Side-chain swaps in a minibinder against a RES domain-containing protein

The target is a RES domain-containing protein from Betaproteobacteria.

Target sequence: MSVALWRIALASRSIAPTDLGGLGAGNTGGRWNSPGRPVVYAATSASLACLETVVHLNAGALPLNRVLVRIDVPEEVWNVRQSLLLASLAEGWNAVPAGSVSAEAGNAWLDGLLSALLMVPSAIVPDEFNVLLNPRHADAAKVTATTVRPWTYDARLLVERGTREVP

Starting minibinder sequence: NSPKEDEEFMKQIEDVEYMLDRGFGRKDPEYYREVERLVREAREKGASPDLRRRAEEALRRVAQ

Predicted structure:
């Protein structure tokens, strides 16, 4: 039995959309990781995955180079995941742009090899969760990813070029 | 149509060509619909003949 997580990945020249090495986030850093720490960001639903990516899209033409990826986690790996509960997070975890509170928490989890997965609140929809995968953890090898289909954004999700207001 | 609109069409066409070259999108109904929309918009807004031709070729490739 497995748990499904969702990721909308860029079809890049050198890295398969199903790659679970986390090098992109490792290079740039993210909300929960400083640069130099590979990690994979996924969401508990495809809709949340969409929201997590759409907020970074520029106004203008729809990108057509995205792929929906399903990540399958064996129940044994899922059941030992660590979680950061909303009530236990210090102020600033949801800062925009992302700050040190969340990055330090994620770094500690990554460096400590505590689990393959960390469940965290979404800064966009805090009642819902994203899930991080640590590629350095031994159980990461048990996690698989498959391409579902090209991902296209509904045009109504994108802000028209040059406007910041949506009624 | 403006140079900015042609630049936007070109970026989307390049995305599709790149996806197809990498083996994604072929025979996918939703992707076909989106590329079909791209072709229609390129025609309606007067994209350059080269951009229109590339979009139409991409649509055929999605169908294959």
């Amino acid at each position: 039995m497995s748990v499904a997580l969702w990721r909308i990945a860029l079809a890049s020249r050198s890295i398969a959309p199903t790659d679970l090495g986390g090098l992109g986030a490792g290079n740039t850093g993210g909300r929960w990781n400083s640069p130099g720490r590979p990690v994979v960001y996924a969401a508990t639903s495809a809709s949340l995955a969409c929201l997590e990516t759409v907020v970074h899209l520029n106004a203008g033409a729809l990108p057509l180079n995205r792929v929906l990826v399903r990540i399958d986690v064996p129940e044994e790996v899922w059941n030992v995941r660590q979680s950061l509960l909303l009530a236990s997070l210090a102020e600033g975890w949801n800062a925009v742009p992302a700050g040190s509170v969340s990055a330090e928490a994620g770094n500690a989890w990554l460096d400590g090899l505590l689990s393959a997965l960390l469940m965290v609140p979404s800064a966009i929809v805090p009642d819902e969760f994203n899930v991080l995968l640590n590629p350095r953890h031994a159980d990461a090898a048990k996690v698989t990813a498959t391409t579902v289909r090209p991902w296209t954004y509904d045009a109504r999700l994108l802000v028209e070029r040059g406007t910041r207001e949506v009624p | 149509n403006s140079p900015k609109e042609d630049e936007e069409f070109m970026k989307q066409i390049e995305d599709v060509e790149y996806m197809l070259d990498r083996g994604f999108g072929r025979k996918d109904p939703e992707y076909y619909r989106e590329v079909e929309r791209l072709v229609r918009e390129a025609r309606e807004k007067g994209a350059s003949p080269d951009l229109r031709r590339r979009a139409e070729e991409a649509l055929r490739r999605v169908a294959q």

Every structure and binding outcome here comes from computation, not from experiment.

Is there reason to worry about glutamate in place of Lys4 and phenylalanine in place of Tyr31 in the starting binder? Yes, binding is predicted to worsen sharply. Tyr31, on the binder's second helix, hydrogen-bonds to the backbone of target Leu64 and rests against Pro150 and Thr152. Phenylalanine lacks the hydroxyl and keeps only the Pro150 contact, while binder Glu8 and Arg22 also lose packing. Position 4 has no steady contact either way, so the hydroxyl is the likelier cause, though the swaps are not separated. The starting binder remains the working design, on which new variants are built.

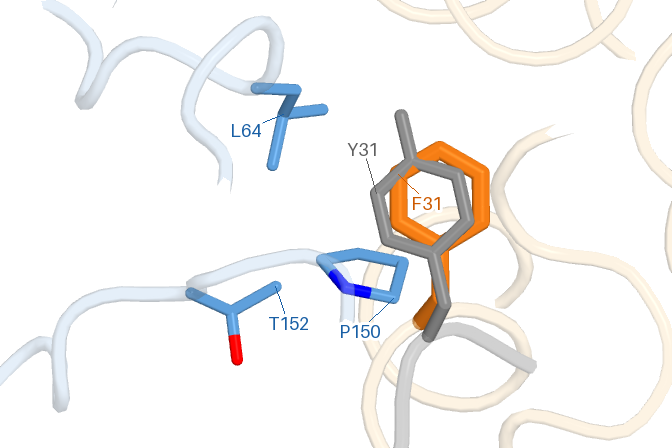
Phenylalanine in place of Tyr31, with the old side chain in gray, the new one in orange, and target Leu64, Pro150 and Thr152 in blue. Here and below, any dashes link polar atoms that lie close in one sampled model; a bond that most other predictions lack is treated as absent in the text.

Does leucine in place of Phe24, with phenylalanine in place of Tyr31, impair binding? Yes, predicted binding is impaired. Phe24, in the loop between the binder's helices, lies against target Pro17, Val67 and Thr147, which the smaller leucine only grazes. Position 31 again loses its bond to target Leu64 and its contact with Thr152. Either loss could contribute, and the variant is set aside.

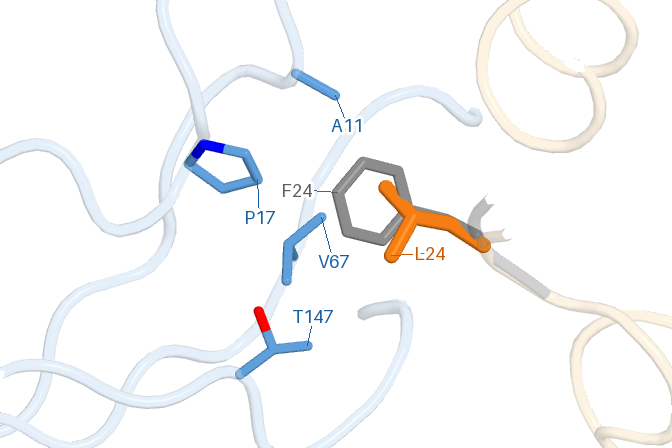
Leucine in place of Phe24, beside target Ala11, Pro17, Val67 and Thr147.

Would glutamate in place of Asp15 and phenylalanine in place of Glu34 disrupt binding? Yes, modelled binding is severely disrupted. Asp15, on the binder's first helix, hydrogen-bonds to target Asn65 and the backbone of Leu64, while Glu34, on the second, touches target Thr152. The variant cannot be placed reliably on the target, so its contacts are unknown. Glutamate keeps the charge but may be too long for those bonds, and the new ring could also interfere. Neither swap is kept.

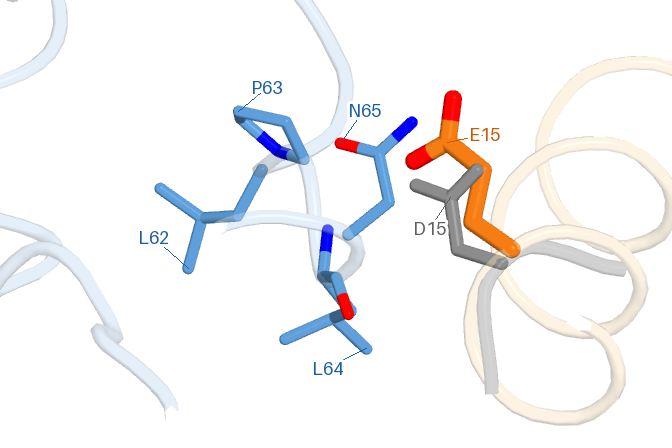
Glutamate in place of Asp15, overlaid on the working design's pose near target Leu64 and Asn65.

Is binding unchanged with tyrosine in place of Asp15, glutamine in place of Phe24 and phenylalanine in place of Leu38? No, predicted binding drops steeply, and the working design stands. No dependable bound arrangement emerges. A bulky ring replaces the compact hydrogen-bonding aspartate, a polar amide replaces the loop's hydrophobic ring, and binder Leu38, which only brushes target Leu64, grows larger. Any of these could be responsible.

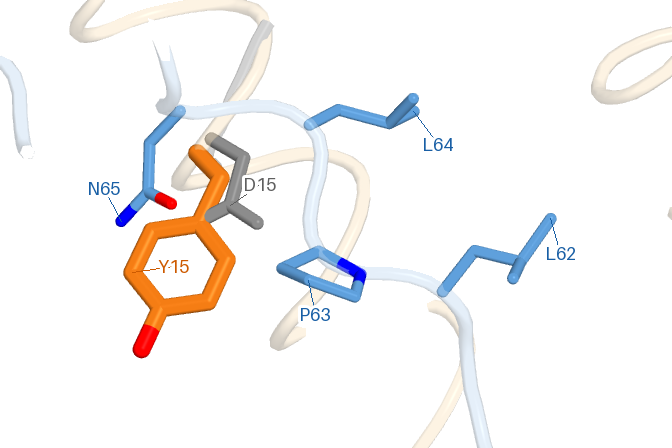
Tyrosine in place of Asp15, overlaid on the working design's pose beside target Leu62 through Asn65.

Would a variant with methionine in place of Arg22 and histidine in place of Tyr31 bind better or worse than the working design? Much worse, by prediction, so it is dropped. Binder Arg22, late in the first helix, hydrogen-bonds to the backbone of target Arg13, as Tyr31 does to that of target Leu64. The variant's position is uncertain, but methionine cannot donate such a bond, and histidine may fall short of where the tyrosine hydroxyl reaches.

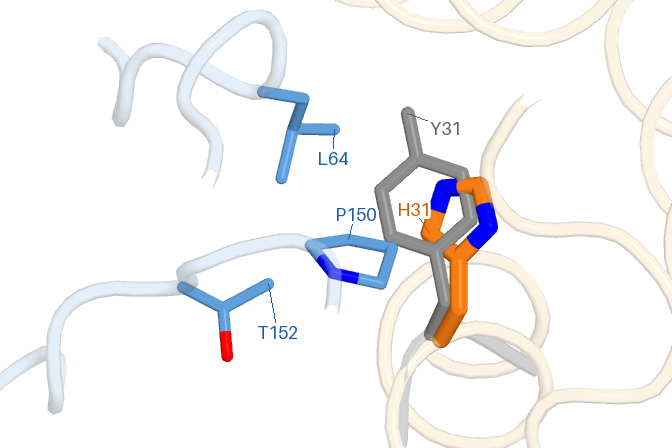
Histidine in place of Tyr31, overlaid on the working design's pose with target Leu64, Pro150 and Thr152.

Should alanine in place of Gln12 and asparagine in place of Asp15 be a concern? Yes, binding is expected to be far weaker, and neither swap is kept. Binder Gln12 lies against target Ala61 and Leu64 and hydrogen-bonds to the backbone of Leu62. Alanine cannot make that side-chain bond, and asparagine removes the charge at position 15 and trades an acceptor for a donor. Both could loosen the hold on this target loop, though there is no reliable complex to inspect.

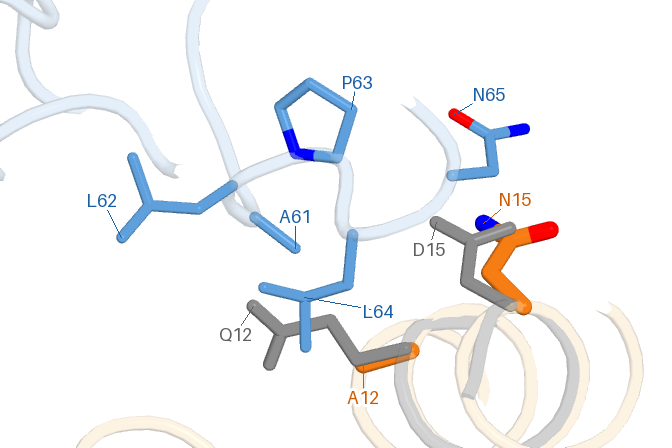
Alanine in place of Gln12 and asparagine in place of Asp15, overlaid on the working design's pose along target Ala61 through Asn65.

Does glutamate in place of Lys4, with isoleucine in place of Met19, impair binding? Yes, computed binding is greatly impaired. Binder Met19 reaches from the first helix to target Asn65, Val67 and Pro150. Isoleucine misses Val67, and in the binder's loop Phe24 also loses Val67 while Asp28 loses Pro150. A long, flexible chain seems to fit here better than a branched one, although the charge reversal at position 4, still without steady contact, cannot be excluded. The working design stays.

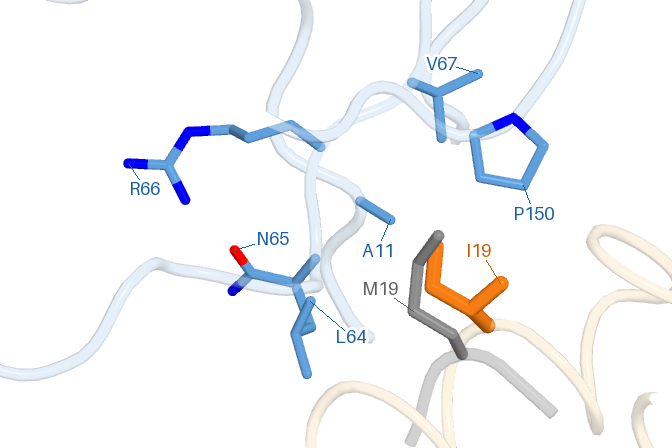
Isoleucine in place of Met19, near target Asn65, Val67 and Pro150.

Would leucine in place of Asp15 and isoleucine in place of Glu34 disrupt binding? Yes, a large loss is predicted, and the variant is discarded. It has no trustworthy placement on the target. Leucine resembles aspartate in shape but cannot make its hydrogen bonds to target Leu64 and Asn65, which suggests that shape alone is not enough. The swap facing target Thr152 may add to the loss.

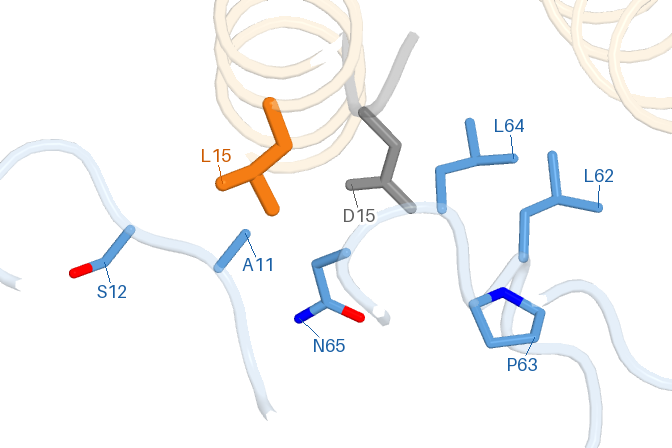
Leucine in place of Asp15, near target Ala11, Ser12, Leu64 and Asn65.

Do glutamate in place of Lys4 and methionine in place of Gln12 leave binding unchanged? No, expected binding falls a long way, and both are left behind. Methionine has about the length of glutamine but no amide to bond with the backbone of target Leu62. That is a plausible cause, but the new contacts cannot be determined, and the swap at position 4 is again mixed in.

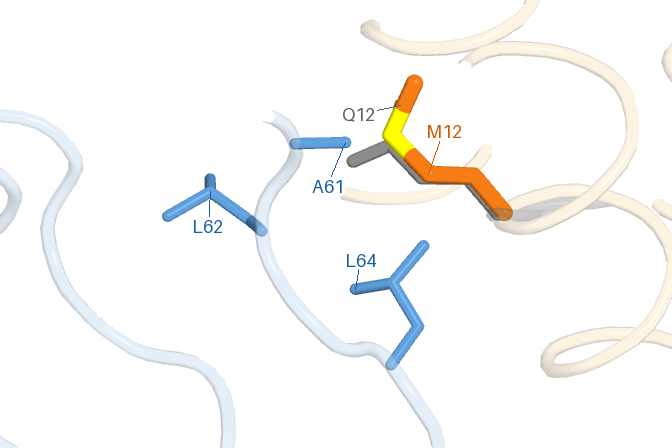
Methionine in place of Gln12, overlaid on the working design's pose with target Ala61, Leu62 and Leu64.

Would binding be better or worse with tryptophan in place of Glu8, isoleucine in place of Gln12 and asparagine in place of Met19? Far worse, as modelled, so the working design is unchanged. These first-helix swaps add bulk where Glu8 meets target Ala61, remove the amide that bonds to target Leu62, and offer a short polar group to hydrophobic target Val67 and Pro150. Without a credible bound structure, their effects cannot be told apart.

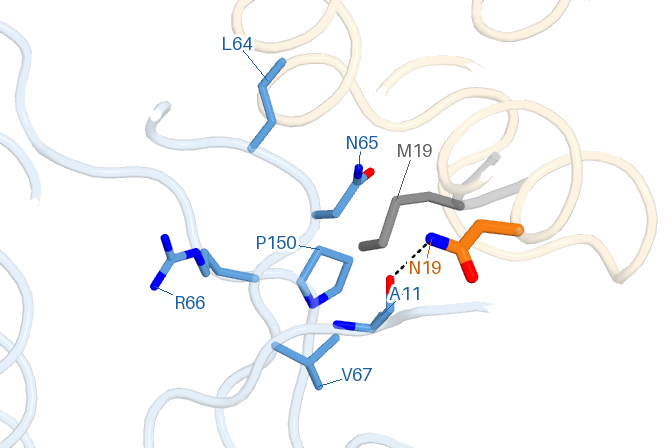
Asparagine in place of Met19, near target Asn65, Val67 and Pro150.

Is there reason to worry about leucine in place of Phe24 and phenylalanine in place of Asp28? No, binding is predicted to improve. In the binder's loop, Leu24 only skims target Ala11, Pro17 and Val67. Asp28 touched target Pro150 alone, whereas Phe28 lies against both Arg149 and Pro150, side chains that pair well with an aromatic face. That broader contact probably explains the gain, though neither swap is tested alone. This variant becomes the working design.

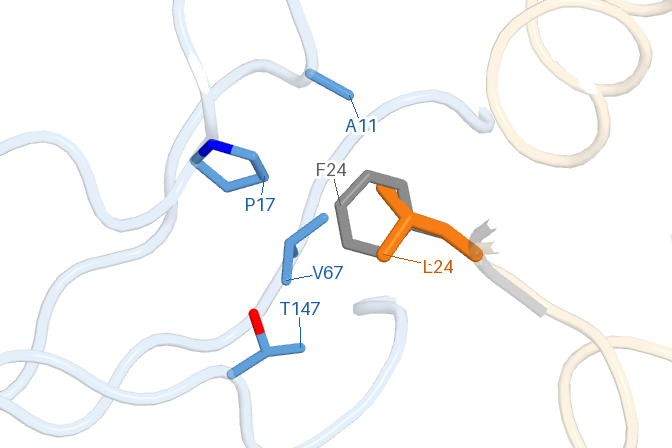
Leucine in place of Phe24, with target Ala11, Pro17, Val67 and Thr147.

Do glutamate in place of Tyr18, tryptophan in place of Phe28 and phenylalanine in place of Tyr31 impair binding? Yes, predicted binding suffers badly, and none is kept. Binder Tyr18, on the first helix, covers target Ala11, Ser12 and Arg13 and hydrogen-bonds to the Arg13 backbone. Glutamate may cover that patch poorly, tryptophan may be too large, and position 31 again lacks its hydroxyl. These remain guesses, since the variant's placement is unresolved.

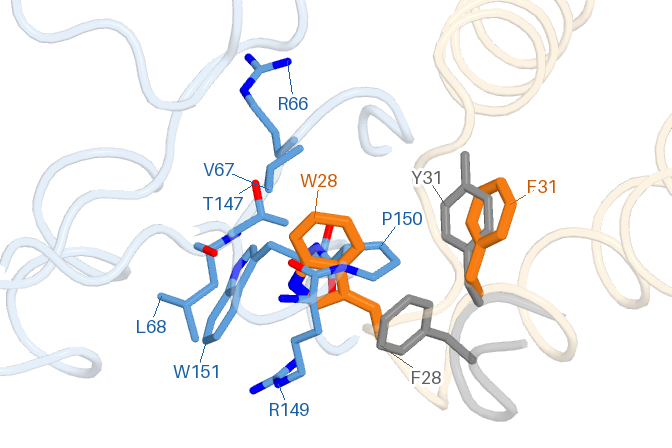
Tryptophan in place of Phe28 and phenylalanine in place of Tyr31, overlaid on the working design's pose near target Val67, Arg149 and Pro150.

Would tyrosine in place of Glu8 and tyrosine in place of Glu34 disrupt binding? Yes, computed binding is heavily disrupted. Binder Tyr8 makes only glancing contact, as Glu8 did. Tyr34 extends beyond target Thr152 to Leu62, Pro63, Leu64 and Leu158 and hydrogen-bonds to the Tyr153 backbone. The binder shifts, and its Glu30, Arg37 and Leu38 gain contacts, but Gln12 leaves target Ala61 and Asp15 loses its bond and packing with target Leu64. The added contacts apparently cost more valuable ones, and the variant is dropped.

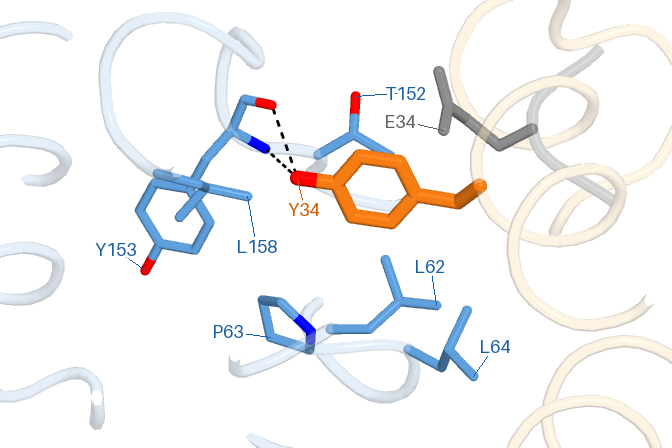
Tyrosine in place of Glu34, among target Leu62, Pro63, Leu64, Thr152, Tyr153 and Leu158.

Is binding unchanged with methionine in place of Glu8, leucine in place of Tyr18 and glutamine in place of Arg37? No, predicted binding goes up. Binder Met8 settles against target Gly60 and Ala61, which glutamate hardly reached. Leu18 still covers target Ala11, Ser12 and Arg13, though without the backbone bond, and position 37 has no steady contact before or after. Nonpolar packing on these mostly small residues may be what helps, but no single swap can claim the credit. All three enter the working design.

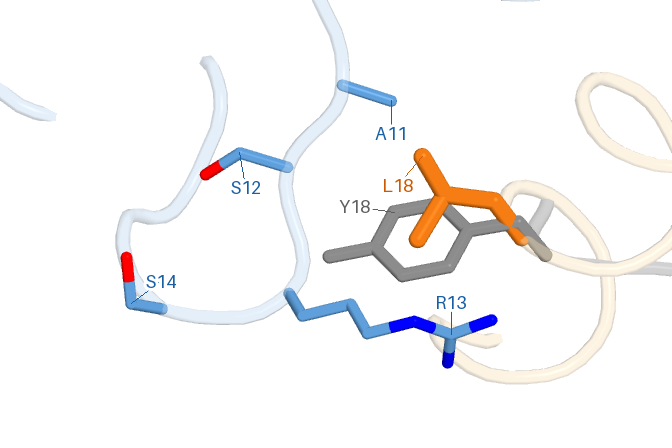
Leucine in place of Tyr18, beside target Ala11 through Ser14.

Would a variant with alanine in place of Arg22 and alanine in place of Glu34 bind better or worse? Better, according to the prediction, and both swaps are carried forward. Binder Arg22, which in the working design bonds to the backbone of target Ser12, gives way to a methyl group that only brushes that residue. Ala34 keeps the contact with target Thr152, and binder Met19 gains one with target Ala11. Trimming long charged side chains may let the surfaces fit more easily, but the contacts explain this gain only partly.

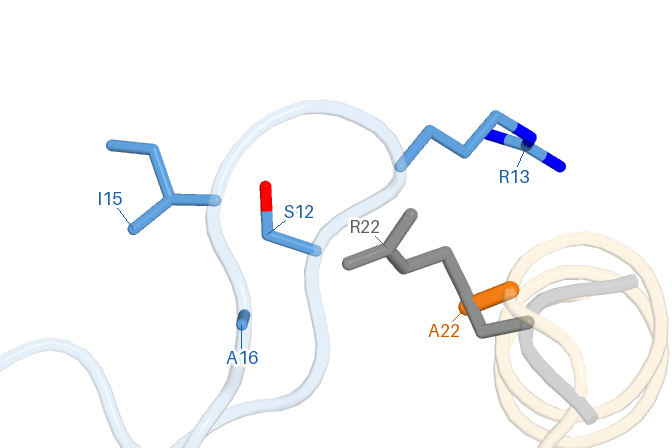
Alanine in place of Arg22, near target Ser12, Arg13, Ile15 and Ala16.

Should lysine in place of Leu18 and methionine in place of Leu24 be a concern? Yes, binding is expected to weaken greatly. Leu18 rested on target Ala11, Ser12 and Arg13, and Leu24 on target Pro17, but neither replacement holds a steady contact. The binder shifts, and its Asp21 loses a salt bridge with target Arg13. Repulsion between lysine and that arginine is one possible cause. The working design is retained.

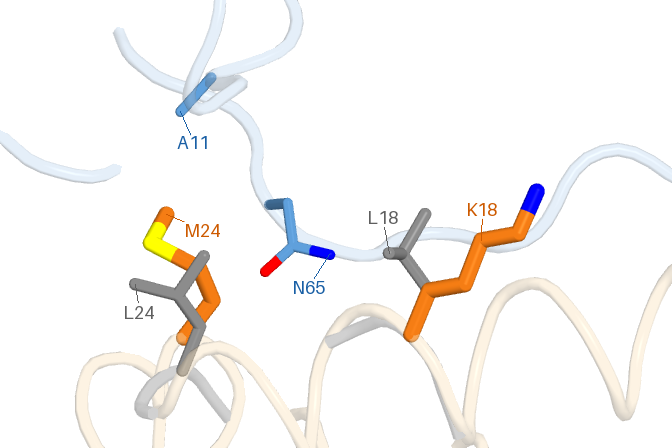
Lysine in place of Leu18 and methionine in place of Leu24, with the previous binder overlaid on the new pose near target Ala11 and Asn65.

Does glutamate in place of Gln12, with glutamine in place of Leu18, impair binding? Yes, modelled binding is impaired. Binder Glu12 still bonds to the backbone of target Leu62 but no longer lies against Ala61 and Leu64. Gln18 leaves target Ala11, Ser12 and Arg13 for a hydrogen bond with Asn65. That bond, with new contacts from binder Met19 to target Arg66 and binder Ala22 to target Ser12, apparently fails to repay the lost packing. Neither swap is kept.

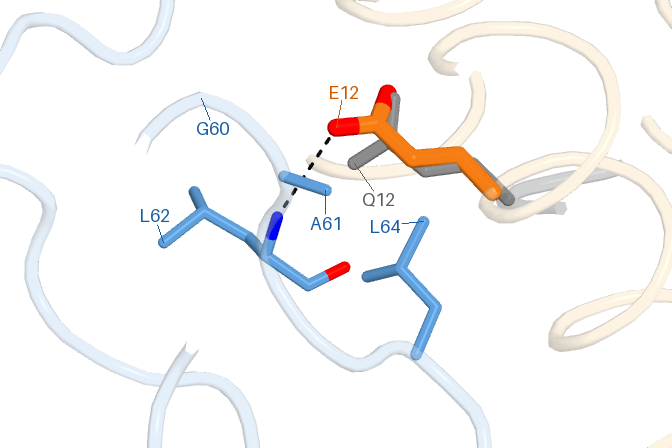
Glutamate in place of Gln12, beside target Gly60, Ala61, Leu62 and Leu64.

The best design overall differs from the start by Met8, Leu18, Ala22, Leu24, Phe28, Ala34 and Gln37. It is predicted to bind far better than the starting binder, with a confidently modelled interface.

Final sequence: NSPKEDEMFMKQIEDVELMLDAGLGRKFPEYYRAVEQLVREAREKGASPDLRRRAEEALRRVAQ

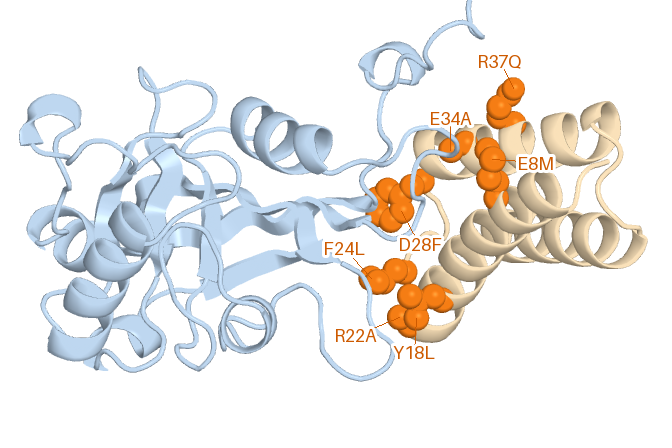
The final complex, with the target in pale blue, the binder in pale orange and the side chains that differ from the start as orange spheres.

Against this target, the predictions favor a binder that holds the loop around target Leu64 with well-placed hydrogen bonds. Binder Gln12 bonds to the backbone of target Leu62, binder Asp15 and Tyr31 to that of target Leu64, and Asp15 also to target Asn65. Beside them, binder Val16 rests on target Leu64, and the flexible Met19 spans target Ala11, Asn65, Val67 and Pro150. Every variant that alters position 12, 15, 19 or 31 is predicted to bind worse, even with conservative swaps, although each also carries other changes.

Around that center, the predictions favor nonpolar side chains: methionine at binder position 8 against target Gly60, leucine at 18 over target Ala11 through Arg13, and phenylalanine at 28 on target Arg149 and Pro150. Leucine suffices at 24 beside target Pro17, alanines suit 22 and 34, and binder Asp21 supplies a negative charge for target Arg13. The predictions disfavor variants with charged or amide side chains at 18 or bulky hydrophobic ones at 34, and added contact that comes at the expense of the hydrogen bonds to the target's Leu64 loop.